The target was an RNA polymerase sigma-70 region 2 domain-containing protein from Micromonosporaceae.

Target sequence: MVPEPRRSLRPVALPNAFCAIVAERRLLKDLAYRLLGSGGAAEHAVRLTYVRWYTMPQQEQDGIDSPAAWLVGTLVRICVDLLETPKL

Starting minibinder: MRGLLIMLYRLLALIKEIDRNMHGLFSPRSRKMIKILIRQTEELIEEVEEEIRKGRHGPGREEFKNKLIEITIKLVLIVIAAENA

Predicted structure:
């Protein structure tokens, strides 16, 4: 279960990106919904994105300069793959 | 290719909506970048439409997918920066 991050930013908050995107599932879901047109598909894409992030070895996670960019890129690629897979 | 085209139109609509609704939250540099993203998305749509007109209906080209991803990443980072300001 992904902890709910603080959405509001405070200048004294430690990691700037921590509150913005890595823990802000709603932004990713809204993006996926806008791209896919389906809430169910959007939730599926977001879930897969976070599964890939959290099953990644810690050393690999630490080497990612921008977790926000990685999450978005991974999410969008999943969304593209979903739309490119026709259903009968 | 039609799925990719549909997604591109949705992305374009989203960028324009963000430009309109969050205009006052953006720095001048971010506002310029948003306009660039709109133009890039429009150009990509034209490229995909041309490929469809040529009868190329196979899987989307890797180049088109990469450009779509790049545009979306830039958009989200601009939005995050505006929320963090």
């Amino acid at each position: 279960m992904v902890p709910e991050p603080r959405r509001s930013l405070r200048p004294v908050a430690l990691p700037n990106a921590f509150c913005a995107i890595v823990a802000e599932r709603r932004l990713l879901k809204d993006l996926a919904y806008r791209l896919l047109g389906s809430g169910g598909a959007a939730e599926h894409a977001v879930r897969l994105t976070y599964v890939r992030w959290y099953t990644m070895p810690q050393q690999e996670q630490d080497g990612i300069d921008s977790p926000a960019a990685w999450l978005v890129g991974t999410l969008v690629r999943i969304c593209v793959d979903l739309l490119e897979t026709p259903k009968l | 290719m039609r799925g990719l085209l549909i997604m591109l139109y949705r992305l374009l609509a989203l960028i324009k909506e963000i430009d309109r609704n969050m205009h006052g939250l953006f720095s001048p540099r971010s506002r310029k970048m948003i306009k660039i993203l709109i133009r890039q998305t429009e150009e990509l749509i034209e490229e995909v439409e041309e490929e469809i007109r040529k009868g190329r209906h196979g899987p989307g080209r890797e180049e088109f997918k990469n450009k779509l991803i790049e545009i979306t990443i830039k958009l989200v980072l601009i939005v995050i920066a505006a929320e963090n300001a």

Every structure and binding outcome here was computed rather than measured.

## Design 1: Met7Ser and Glu17Asp

In the binder's first helix, Met7 lay against target Leu35, Cys79, Val80 and Leu83, while Glu17 formed a salt bridge with target Arg34. With both replaced, predicted affinity trailed far behind that of the starting design, which remained the lead. The binder could not be placed reliably, perhaps because polar serine suited that hydrophobic patch poorly.

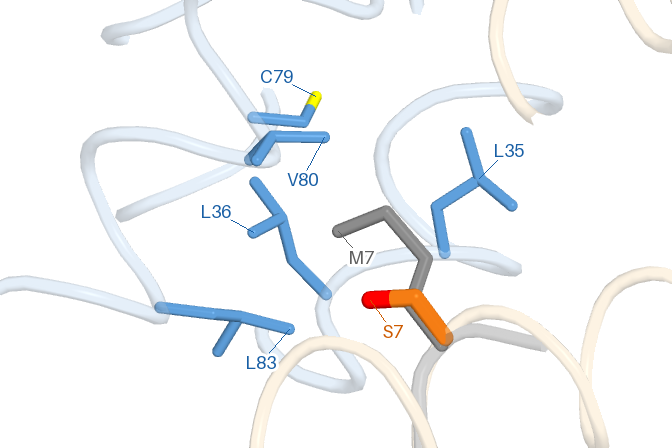
Met7Ser laid onto the starting pose, with the old side chain gray, the new one orange and target Leu35, Cys79, Val80 and Leu83 blue. Throughout, dashed lines are the polar contacts of just the one model drawn; the text counts only contacts that most of the models share.

## Design 2: Ala13Asn, Asn66Gln and Thr72Ser

Binder Ala13 had no consistent partner; in the third helix, Asn66 hydrogen-bonded to target Arg77, and Thr72 touched target Leu31 and Val76. Under these replacements the modelled interface became stronger, making this the current lead. Asn13 grazed target Arg34, Gln66 lost the hydrogen bond, Ser72 kept target Val76, and binder Leu11 reached target Leu35. That added packing may have helped, but no single replacement could be credited.

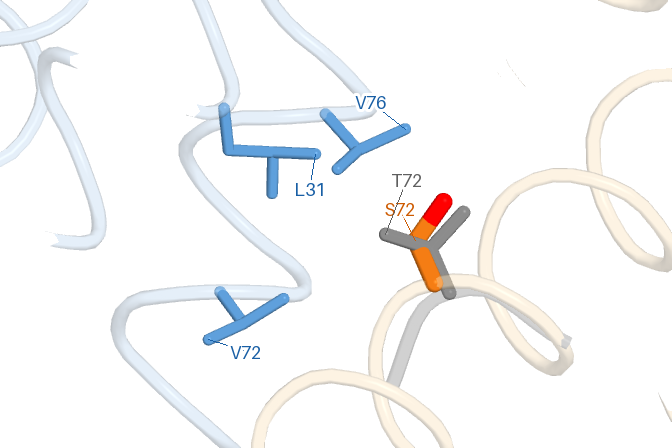
Thr72Ser beside target Leu31, Val72 and Val76.

## Design 3: Glu17Asp

This replacement shortened the acid paired with target Arg34. It left predicted binding about as it was and was not kept. Aspartate preserved the salt bridge, suggesting that either length served and that Met7Ser was the likelier culprit in design 1.

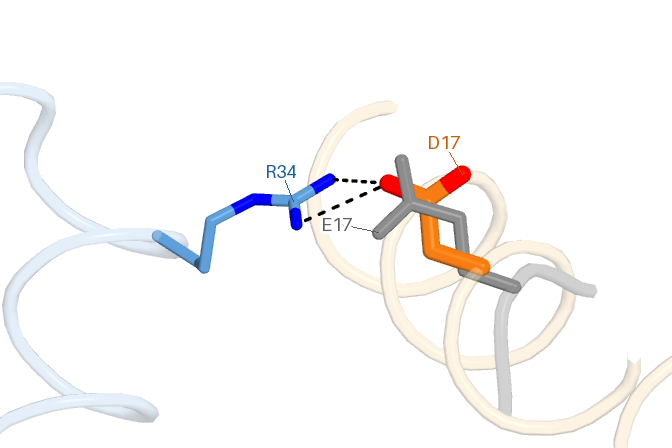
Glu17Asp beside target Arg34.

## Design 4: Met7Trp and Leu77Ile

Binder Met7 occupied the patch around target Leu35 and Val80, while Leu77, in the third helix, only brushed target Ser66, Ala68 and Ala69. With these replacements, the binder was predicted to bind far less avidly, and the lead stood. No dependable pose emerged; tryptophan's rigid rings may have been too bulky for the patch.

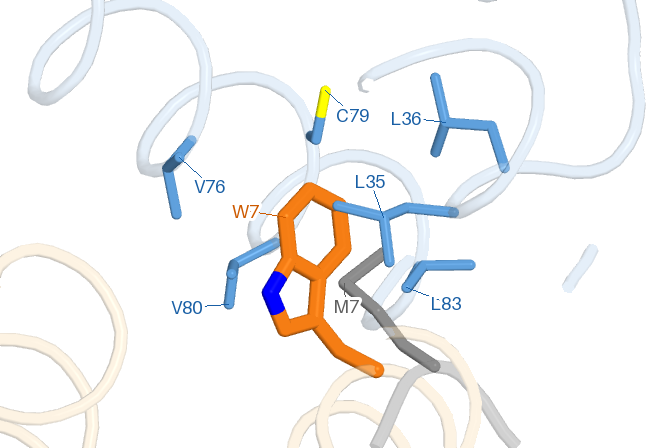
Met7Trp among target Leu35, Val76, Cys79, Val80 and Leu83.

## Design 5: Lys65Met, Ile69Phe and Leu77His

Along the binder's third helix, Lys65 touched target Val80 and Glu84, Ile69 rested on target Gly73, Val76 and Arg77, and Leu77 made only glancing contact. Given these replacements, expected binding was greatly diminished, and all were dropped. The binder's placement was uncertain. A glycine lets a neighbouring helix approach closely, so phenylalanine may have lacked room opposite target Gly73.

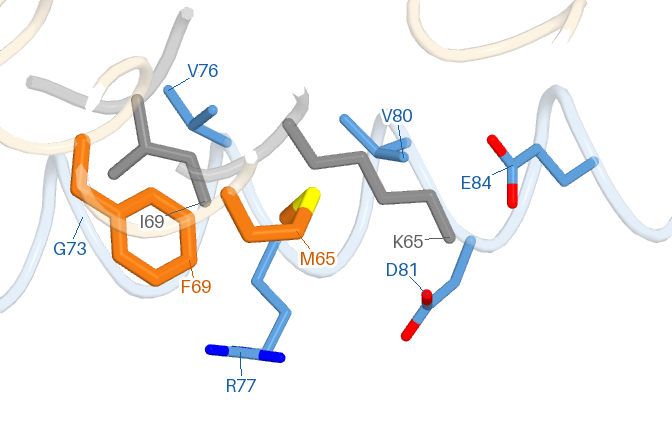
Ile69Phe and Lys65Met facing target Gly73, Val76, Arg77, Val80 and Glu84.

## Design 6: Met7Ala

This replacement trimmed the side chain touching target Leu35, Cys79, Val80 and Leu83 to a methyl group. The predicted affinity exceeded that of the current lead, so this design took over. Ala7 only skimmed the patch, and binder Leu11 left target Leu35, but binder Ile6 met target Leu83 and Leu4 gained a backbone hydrogen bond to target Glu84. Small, nonpolar and helix-favoring, alanine plausibly let the helix settle in a way that serine and tryptophan did not.

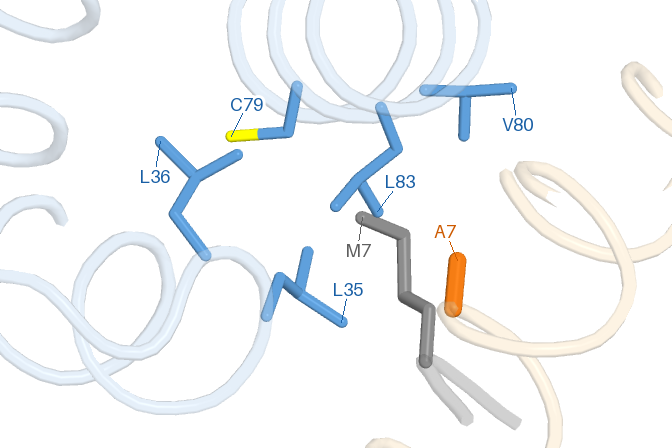
Met7Ala beside target Leu35, Cys79, Val80 and Leu83.

## Design 7: Gly3Arg and Val76Ile

Binder Gly3, early in the first helix, grazed target Leu83 and Glu84; binder Val76, in the third, touched target Val72. The modelled interface became far weaker, and neither replacement was kept. Arg3 reached target Leu83 and Pro86, and Ile76 added target Leu31, but the recently gained contacts of binder Leu4 and Ile6 vanished. Extra bulk at either site may have disturbed the fit.

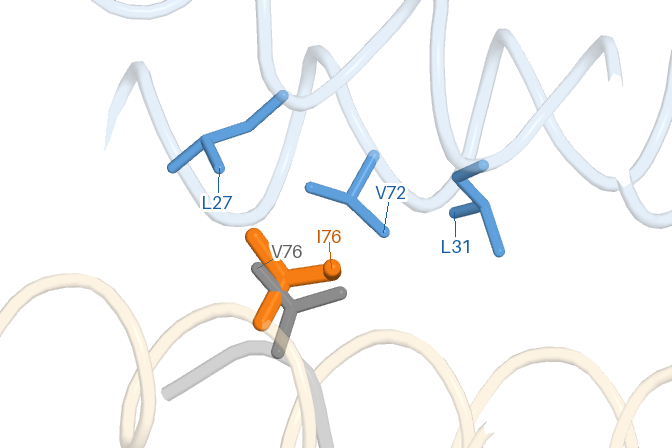
Val76Ile near target Leu27, Leu31 and Val72.

## Design 8: Arg10Lys and Ile69Val

In the first helix, binder Arg10 lay on target Arg34 and Leu35 and hydrogen-bonded to the target backbone at Leu35 and Leu36. Binder Ile69 covered target Gly73, Val76 and Arg77. The replacements did little to computed binding, and the lead stayed. Lys10 retained only the Leu35 packing, while Val69 kept the same partners, suggesting that arginine's hydrogen bonds were dispensable here.

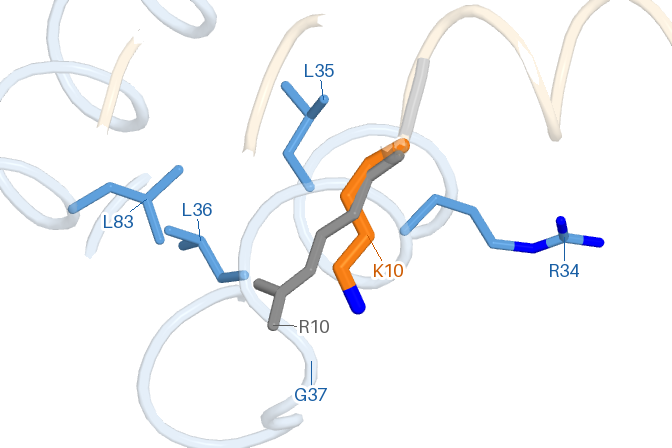
Arg10Lys beside target Arg34, Leu35 and Leu36.

## Design 9: Lys65Ala and Ile80Leu

Binder Lys65 lay along target Arg77 and Val80 and formed a salt bridge with target Asp81; farther along the helix, Ile80 touched target Glu24 and Leu27. With both replaced, the binder was expected to bind less avidly and was set aside. Leu80 kept the same partners, whereas Ala65 lost its hold, making removal of the lysine the likelier cause.

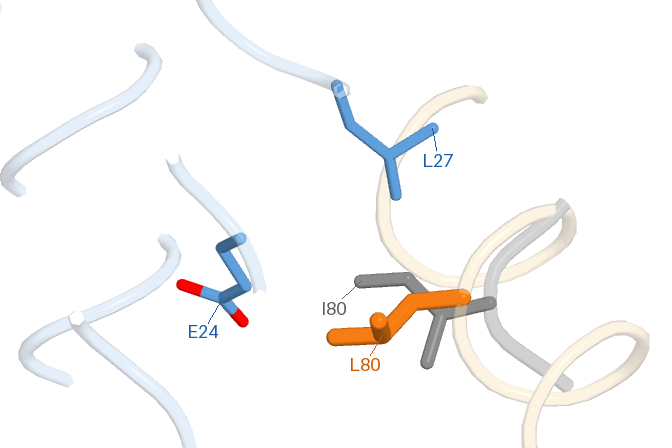
Ile80Leu beside target Glu24 and Leu27.

## Design 10: Met1Gly and Ile80Ser

The binder's terminal Met1 made a backbone hydrogen bond to target Glu84, and Ile80 rested against target Glu24 and Leu27. Given these replacements, expected binding improved, and this became the current lead. Gly1 kept the backbone bond, while Ser80 hydrogen-bonded to target Glu24. A hydroxyl may suit that acidic neighbour, though either replacement could have supplied the gain.

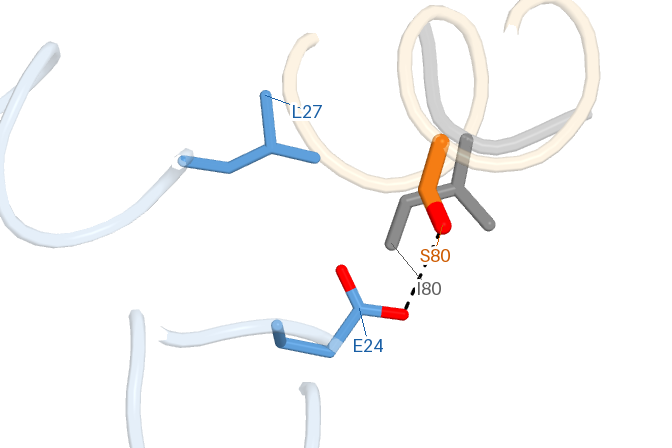
Ile80Ser beside target Glu24 and Leu27.

## Design 11: Ile69Leu and Val76Ala

Binder Ile69 sat on target Gly73, Val76 and Arg77, and binder Val76 on target Leu27 and Val72. Predicted affinity fell far short of the current lead's, so both replacements were discarded. Leu69 kept its partners, while Ala76 lost target Leu27. Alanine may have left a gap, or leucine's different branching may have fitted poorly.

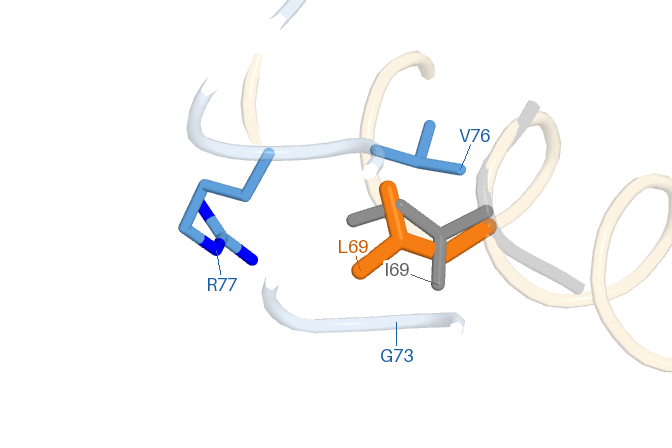
Ile69Leu against target Gly73, Val76 and Arg77.

## Design 12: Pro59Val and Ser80Ile

Pro59, in a binder loop, had no regular target partner, and Ser80 hydrogen-bonded to target Glu24. The modelled interface became neither clearly stronger nor weaker, leaving the lead in place. Ile80 again rested on target Glu24 and Leu27. This suggested that serine was not essential, and that Met1Gly may have contributed in design 10.

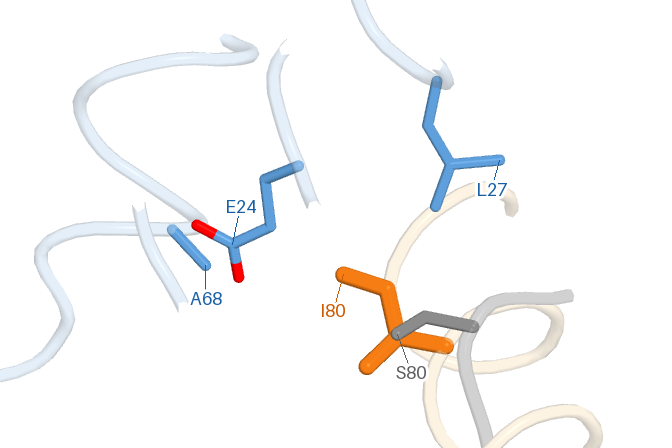
Ser80Ile near target Glu24, Leu27 and Ala68.

## Design 13: Gln66Asp and Ser72Trp

Binder Gln66 just reached target Arg77, and Ser72 lightly touched target Leu31, Val72 and Val76. The replacements sharply weakened predicted binding and were dropped. Asp66 formed a salt bridge with target Arg77, and Trp72 pressed on target Leu31, Leu35, Val72 and Val76, but binder Arg10 lost its bond to target Leu36. Despite the added contacts, tryptophan may have wedged the surfaces apart.

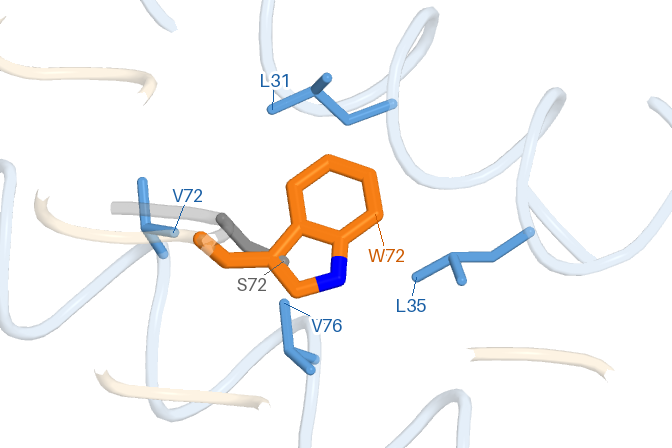
Ser72Trp among target Leu31, Leu35, Val72 and Val76.

## Design 14: Gly1His and Ile73Phe

Binder Gly1 made a backbone hydrogen bond to target Glu84, while Ile73, in the third helix, touched target Ala69 and Val72. With these replacements, the binder was predicted to hold less tightly, and the lead stood. His1 lost the bond, though binder Gly3 picked one up, and Phe73 added target Ala68. The contacts did not clearly explain the decline.

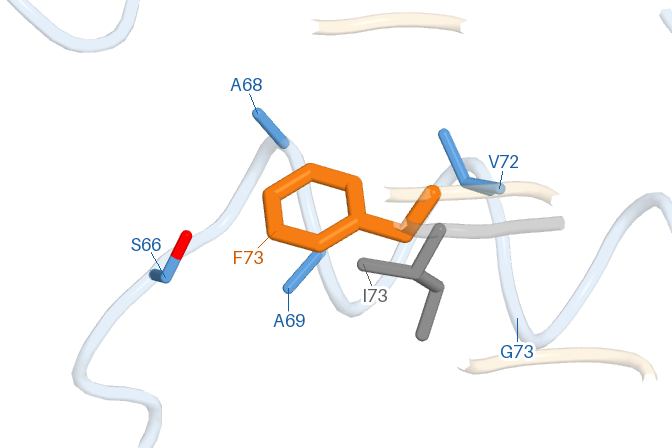
Ile73Phe near target Ala68, Ala69 and Val72.

## Design 15: Leu4Trp, Glu17His and Glu62Ile

Binder Leu4 had a backbone hydrogen bond to target Glu84, while Glu17 and Glu62 formed salt bridges with target Arg34 and Arg77, respectively. Expected binding was diminished, and no replacement was kept. Trp4 touched target Val80 and bonded to Glu84, but both bridges disappeared and binder Arg10 lost target Leu35. The lost charge pairs probably outweighed the new packing.

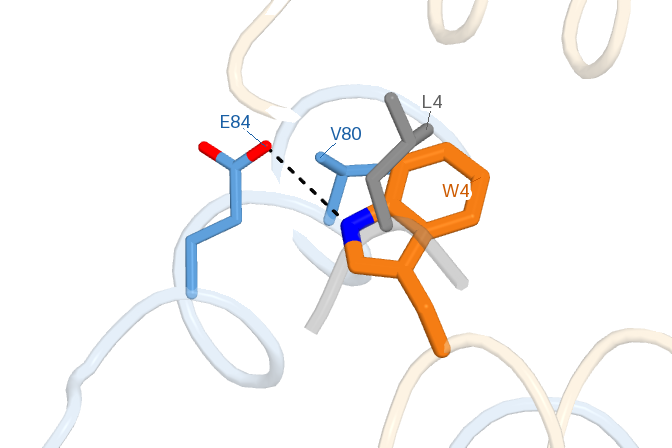
Leu4Trp beside target Val80 and Glu84.

## Design 16: Ile18Val and His23Arg

Neither Ile18 nor His23, in the binder's first helix, consistently touched the target. Predicted affinity roughly equalled that of the current lead, which was retained. The new side chains also stayed clear of the target, presumably explaining the lack of effect.

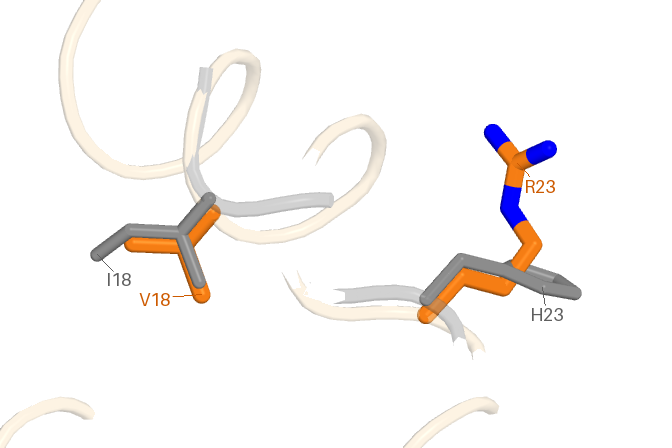
Ile18Val and His23Arg, with no target residue near enough to draw.

## What the predictions favored

The best design was design 10, with far better predicted binding than the start and a confidently modelled interface. It carried Met1Gly, Met7Ala, Ala13Asn, Asn66Gln, Thr72Ser and Ile80Ser.

Final sequence: GRGLLIALYRLLNLIKEIDRNMHGLFSPRSRKMIKILIRQTEELIEEVEEEIRKGRHGPGREEFKQKLIEISIKLVLIVSAAENA

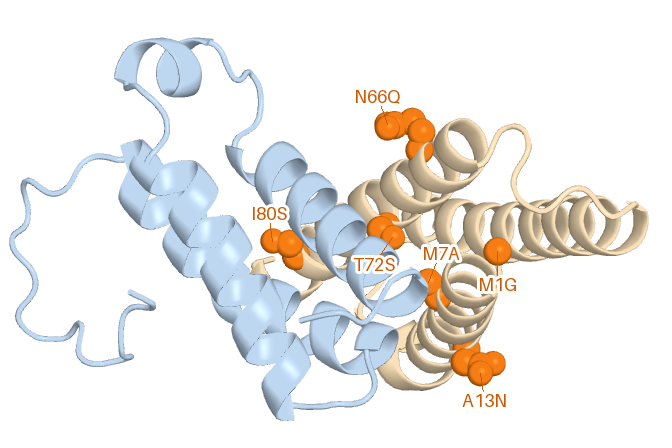
The final complex, with the target pale blue, the binder pale orange and side chains differing from the start as orange spheres.

The predictions favored a hydrophobic core of modest, branched side chains: binder Ile69, Ile73 and Val76 against target Leu27, Ala69, Val72, Gly73 and Val76. Small residues suited binder positions 7 and 72, with alanine at 7 the only gain traced to a single replacement.

Around that core they favored complementary charges. Binder Glu17, Glu62 and Glu83 paired with target Arg34, Arg77 and Arg26, and binder Arg61 and Lys65 with target Glu84 and Asp81. Aspartate served at binder position 17, and lysine at 10, valine at 69 and isoleucine at 80 appeared tolerable.

The predictions disfavored designs that removed salt bridges, put serine or tryptophan at binder position 7, placed leucine at 69 or aromatic rings at 69, 72 or 73, or resized binder Val76. These cautions all came from combined replacements, but together they suggested that this target favored a close fit with matched charges over added bulk.